Side-chain swaps in a nanobody designed against Shewanella ThiS

The target was ThiS, a small sulfur carrier protein from Shewanella. Its site spanned strands, loops and a helix, mixing hydrophobic and polar side chains. All structures were computed, and changes in binding reflect a model's assessment of each variant's interface rather than measurements.

Target sequence: MSVSNESALIALHVNDSRHQVPQGTTLSELLAILAVDSDSVALVSNGQVIPKSQWQNIACEPNAHIELFGAVAGG

Starting nanobody: QVQLVESGGGLVQPGGSLRLSCVDSRSISSYPEHNWYRQAPGKERELVAALYVNDIRGYADSVKGRFTISRDNAKNTVYLQMRDLKPEDTAVYYCNLGNGLYPGDGPWGQGTQVTVSS

The predicted pose of the binder on its target:
């Protein structure tokens, strides 16, 4: 398991809002915490597109700037 | 209008314990985030404990190991078990139900006072 259930909170930004999540939270766990369907979004962290295949492998960094974009069918 | 109702606060000696409850007549399970905040006089409100989906939990450093957040969906109740209370835990404690992406947007309780003093 990538994070303990009783971890200390860290702060970061998602879509310009400040959030607090447990330290060690992966990007995939962040989406679960935010109640976001992981199949419905693209994710940019600190200006870099992060592929979905990596979300479980990358922990959120304190003070990260994360942008979530909805999946758009035909635009 | 139905609001969250906190209870269980009071005056307690250092080292003591209290259990706070937060009840909503509606279903709390519709909210992905169940939070306890506190605000001491002259300080900003701070997130103390949060319960997320999949039993993921987070705590402020100052309370980790002493406070435990939990919920009982059948009773529409969120709990904060506080142990080994210290004078610096003195504050008004607020229950909040969050919607994930928009912190602070969900309903708030009126608060319950916790005072830790000998």
């Amino acid at each position: 398991m990538s994070v303990s259930n009783e971890s200390a909170l860290i702060a970061l930004h998602v879509n310009d809002s400040r959030h607090q999540v447990p330290q060690g939270t992966t990007l995939s766990e962040l989406l679960a915490i935010l109640a976001v369907d992981s199949d419905s979004v693209a994710l940019v962290s600190n200006g870099q597109v992060i592929p979905k295949s990596q979300w479980q492998n990358i922990a959120c960094e304190p003070n990260a700037h994360i942008e979530l974009f909805g999946a758009v069918a035909g635009g | 209008q139905v609001q969250l109702v906190e209870s269980g606060g009071g005056l307690v000696q250092p080292g003591g314990s209290l259990r706070l409850s937060c009840v909503d007549s509606r279903s709390i399970s519709s909210y992905p985030e169940h939070n306890w905040y506190r605000q001491a006089p002259g300080k900003e409100r701070e997130l103390v404990a949060a319960l997320y989906v999949n039993d993921i939990r987070g705590y402020a450093d100052s309370v980790k190991g002493r406070f435990t957040i939990s919920r009982d969906n059948a009773k529409n109740t969120v709990y904060l078990q506080m142990r080994d209370l210290k004078p610096e835990d003195t504050a008004v404690y607020y229950c909040n139900l969050g919607n994930g992406l928009y912190p602070g947007d969900g309903p708030w309780g009126q608060g319950t006072q916790v005072t830790v003093s000998s």

Numbering runs sequentially along each chain, without an antibody scheme. All swaps were in the nanobody, each design being built on and compared with the best so far, the baseline.

P32E+D55N+Y59M ranked far worse than the starting nanobody. Originally, P32 in CDR1 rested on target A35, while Y59 in CDR2 lay against target E6 and formed backbone hydrogen bonds with target S7 and L9. The variant could not be placed reliably, leaving the cause unclear.

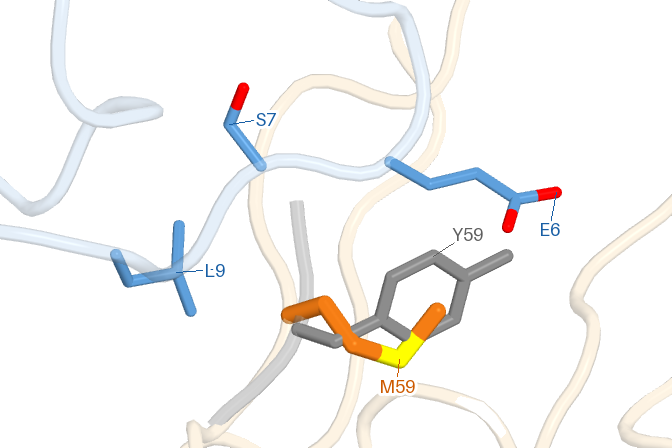
Y59M laid onto the earlier pose near target E6, S7 and L9, with the old side chain gray, the new one orange and target residues blue. These views use one predicted model apiece and draw its polar contacts as dashes; only those that persist from model to model count as bonds in the text.

E33Q+I56L+L101M was predicted to strengthen binding greatly and became the baseline. In CDR3, M101 kept the leucine's backbone hydrogen bond to target H19 and its packing on target L34 and V36, and also reached target V14. Methionine's longer, flexible chain plausibly fitted this hydrophobic patch better. Position 56 shifted from target P22 to E29, and Q33 grazed the target with one negative charge removed. The gain could not be assigned to one swap.

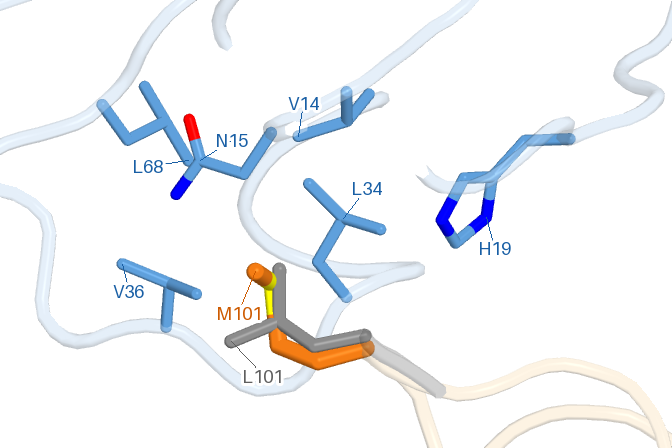
L101M beside target V14, H19, L34 and V36.

L56R+G100H+P103T ranked far worse. R56 formed a salt bridge with target E29, and H100 leaned on target L34. However, T103 lacked the proline's packing on target H19, binder V53 left target A32 and I33, and M101 left target V14. The charge pair apparently did not offset the lost packing.

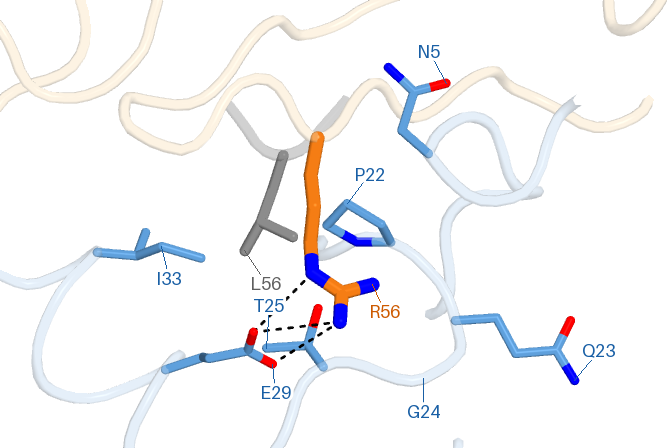
L56R near target P22 and E29.

R57N+Y59H+Y102I was predicted to weaken binding. N57 lacked the arginine's backbone hydrogen bond to target S7, and H59 kept its backbone bonds but no longer packed on target E6. Position 102 stayed peripheral. Binder Y52 and V53 also lost hydrophobic contacts, suggesting a looser CDR2.

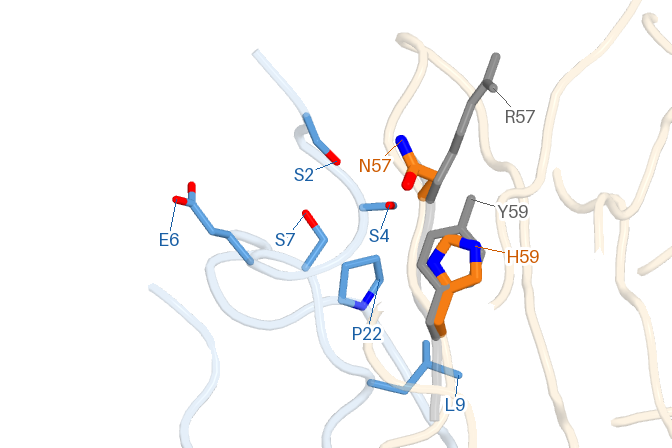
Y59H and R57N near target E6, S7 and L9.

P103A alone ranked worse. The proline ring had packed on target H19, whereas alanine only brushed it, and binder M101 lost target V14. Proline probably both supplied contact surface and stiffened CDR3.

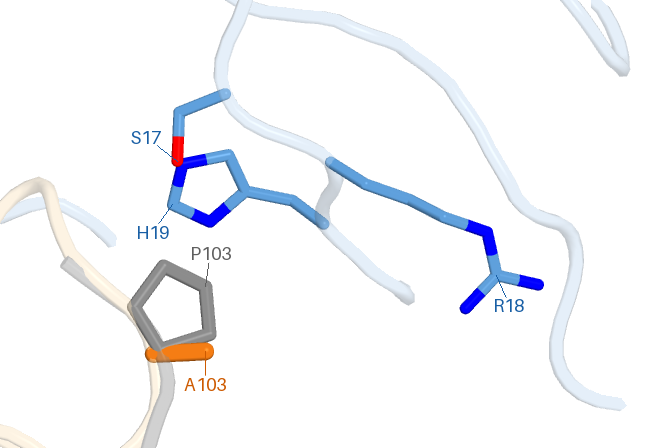
P103A beside target R18 and H19.

For V53P+R57K+M101A, the prediction was harmful. A101 gave up the methionine's hydrophobic packing and backbone hydrogen bond, as might be expected of so short a side chain. P53 kept target I33 but lost A32, and K57 lacked the backbone bond to target S7.

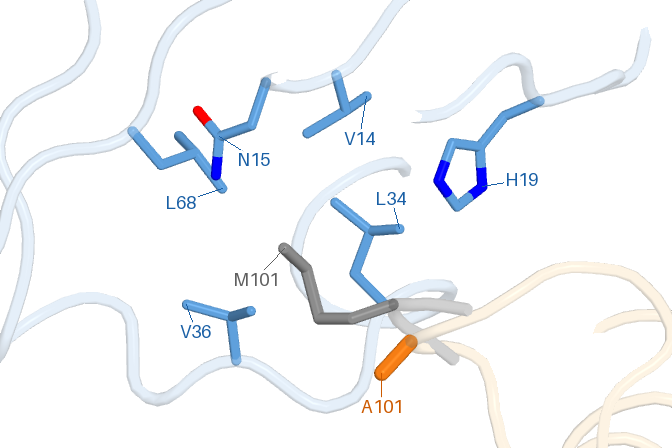
M101A facing target V14, L34 and V36.

Y52M+V53I+G100D ranked worse. M52 still packed on target P22 and I33 and added E29, but lost the tyrosine's contact with target L9 and its hydrogen bond to the backbone of target Q20, which methionine has no hydroxyl to supply. Binder I53 made no lasting contact. D100 gained a backbone bond with target I33, while M101 lost target V36.

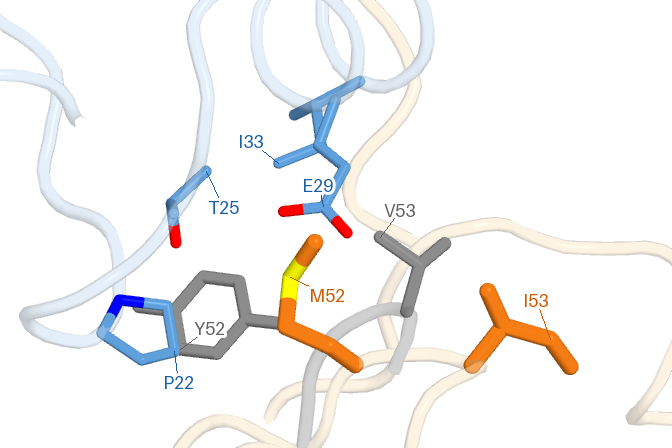
Y52M and V53I near target P22, E29 and I33, with the old binder laid onto the new pose.

L56I+R57K+M101P was predicted to weaken binding sharply. I56 touched more of the target, and K57 traded the backbone bond to target S7 for packing on E6. P101 retained the backbone bond to target H19 but none of the packing on V14, L34 and V36, suggesting that this bond alone was insufficient.

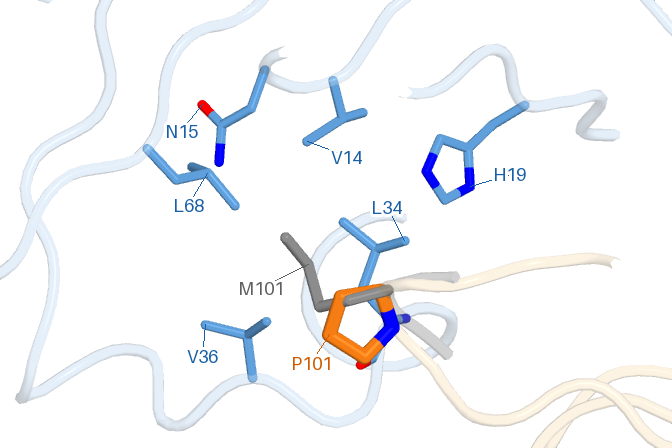
M101P near target V14, H19, L34 and V36.

Y52F+G58L+G100S ranked far worse. The swaps removed the hydroxyl that presumably bonded to target Q20 and put side chains on two glycines lying close to the target. Either lost bonding or crowding could have mattered, but no dependable pose emerged to tell them apart.

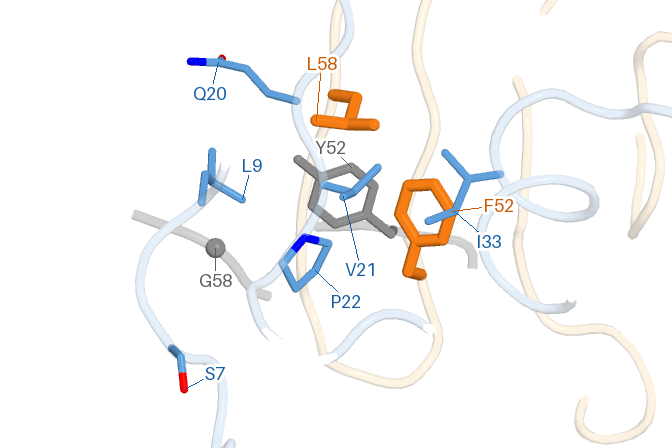
Y52F and G58L near target L9, Q20 and P22.

The single swap M101N was predicted to be harmful. Asparagine only skimmed target S17 and H19, losing the backbone bond and the packing on target V14, L34 and V36. A short polar amide was probably a poor match for these nonpolar side chains.

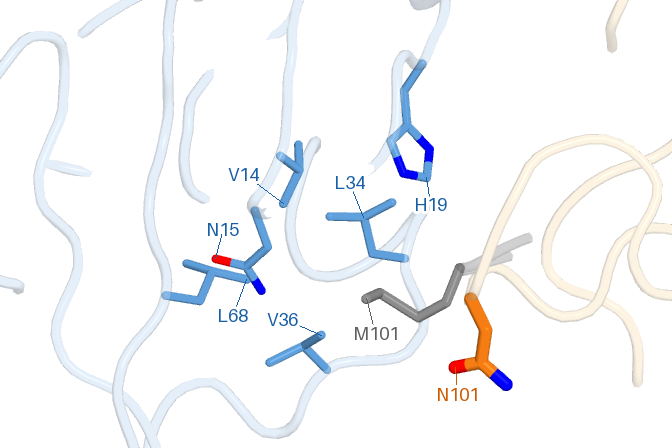
M101N facing target V14, H19, L34 and V36.

L56I+R57T+M101L ranked far worse. Positions 56 and 101 reverted to their starting residues and contacts: I56 lay on target P22 rather than E29, and L101 reached target L34 and V36 but not V14. T57 bonded to the backbone of target N5 instead of S7. This supported a role for L56 or M101, although T57 confounded the comparison.

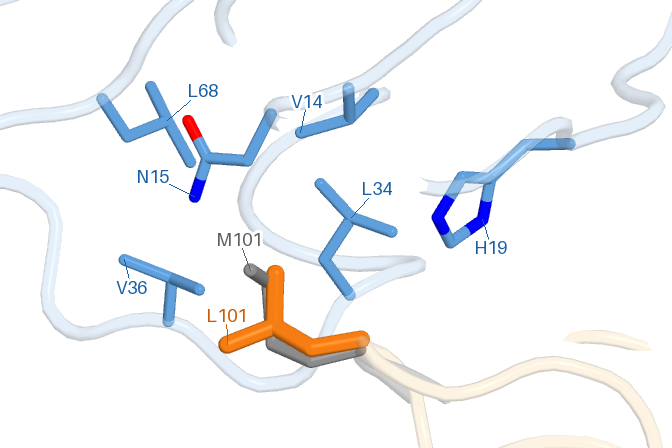
M101L beside target V14, L34 and V36.

N54L was predicted to strengthen binding and was carried into the baseline. The asparagine in CDR2 had scarcely met target A32, whereas leucine packed on target E29, as L56 did. It probably covered the glutamate's nonpolar stem, outweighing lost contacts between binder Y59 and target E6 and between binder K64 and target S7.

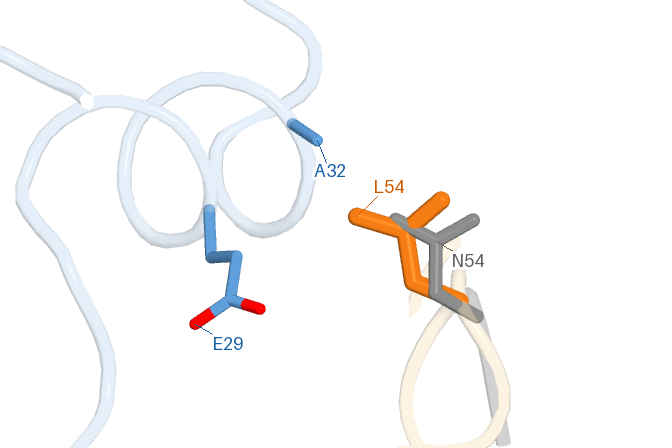
N54L near target E29 and A32.

L56I+M101A+P103S ranked far worse than this new baseline. The swaps replaced side chains that had packed on target E29, the V14 patch and H19. With no credible pose, their individual effects remained unknown.

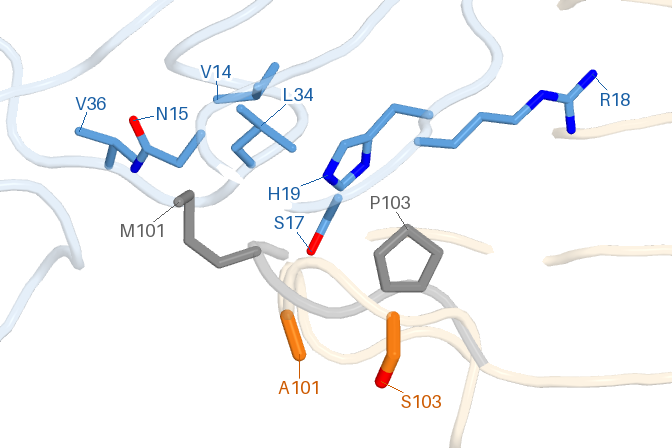
M101A and P103S near target V14, H19, L34 and V36.

Q33Y was predicted to be very harmful. The glutamine had only lightly met target Q20 and I33, while tyrosine packed on target I33. Binder K64 lost target E6, but R57 and Y59 regained contacts, so the contacts did not explain the drop.

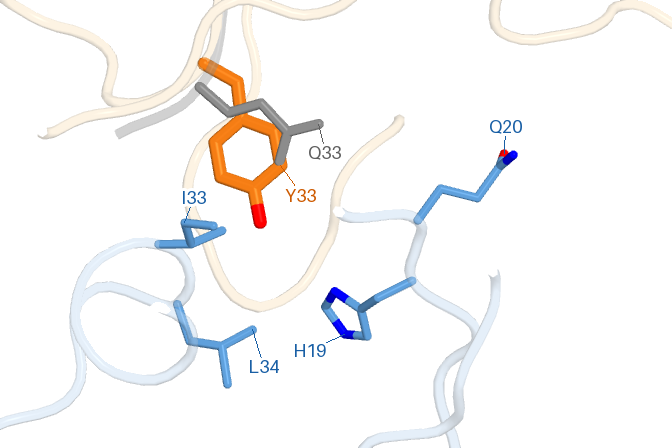
Q33Y beside target Q20 and I33.

Y59W ranked worse. Tryptophan preserved the backbone bonds with target S7 and L9 and added packing on target E6, S7 and A8, while binder K64 lost target E6. New hydrogen bonds also appeared elsewhere, leaving no clear reason for the decline.

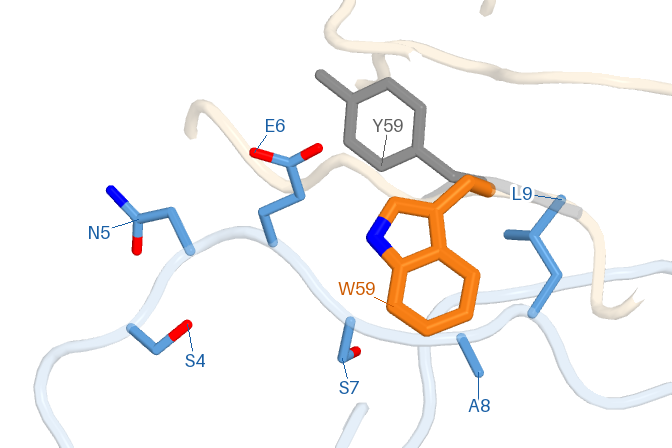
Y59W along target E6, S7, A8 and L9.

With G100Y, binding was predicted to weaken greatly. Where glycine had made only glancing contacts, tyrosine packed on target L34 and A35, but neighboring binder M101 lost target V14 and V36. The ring may have displaced the methionine, or the loop may have needed glycine's flexibility.

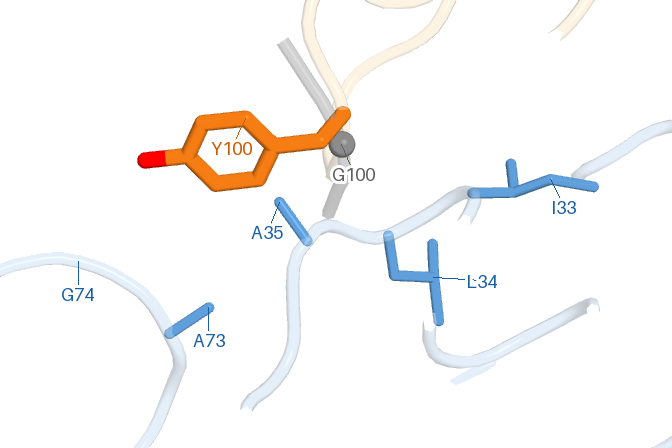
G100Y beside target L34 and A35.

The best design overall carried E33Q+N54L+I56L+L101M. It ranked far better than the start, with moderate confidence in its predicted interface.

Final nanobody: QVQLVESGGGLVQPGGSLRLSCVDSRSISSYPQHNWYRQAPGKERELVAALYVLDLRGYADSVKGRFTISRDNAKNTVYLQMRDLKPEDTAVYYCNLGNGMYPGDGPWGQGTQVTVSS

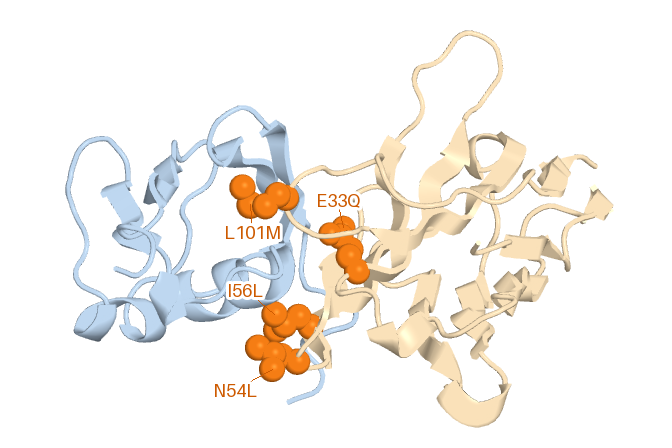
The final complex, with the target pale blue, the nanobody pale orange and side chains that differ from the start as orange spheres.

Against this target, the predictions favored a long, flexible hydrophobic side chain at binder position 101, with methionine covering target V14, L34 and V36 and bonding through its backbone to H19. Nearby, they favored glycine at 100 and proline at 103, the latter against target H19. In CDR2, the preferred arrangement had leucines at 54 and 56 on target E29, V53 on target A32 and I33, Y52 bonded to the backbone of target Q20, and Y59 pairing its backbone with target S7 and L9, though positions 52, 53 and 56 were never varied alone. Framework L47, left unchanged, packed on target L9 and Q20. The predictions disfavored short or polar residues at 101, bulky rings at 33 and 100, and tryptophan at 59, and added contacts alone did not ensure a better rank.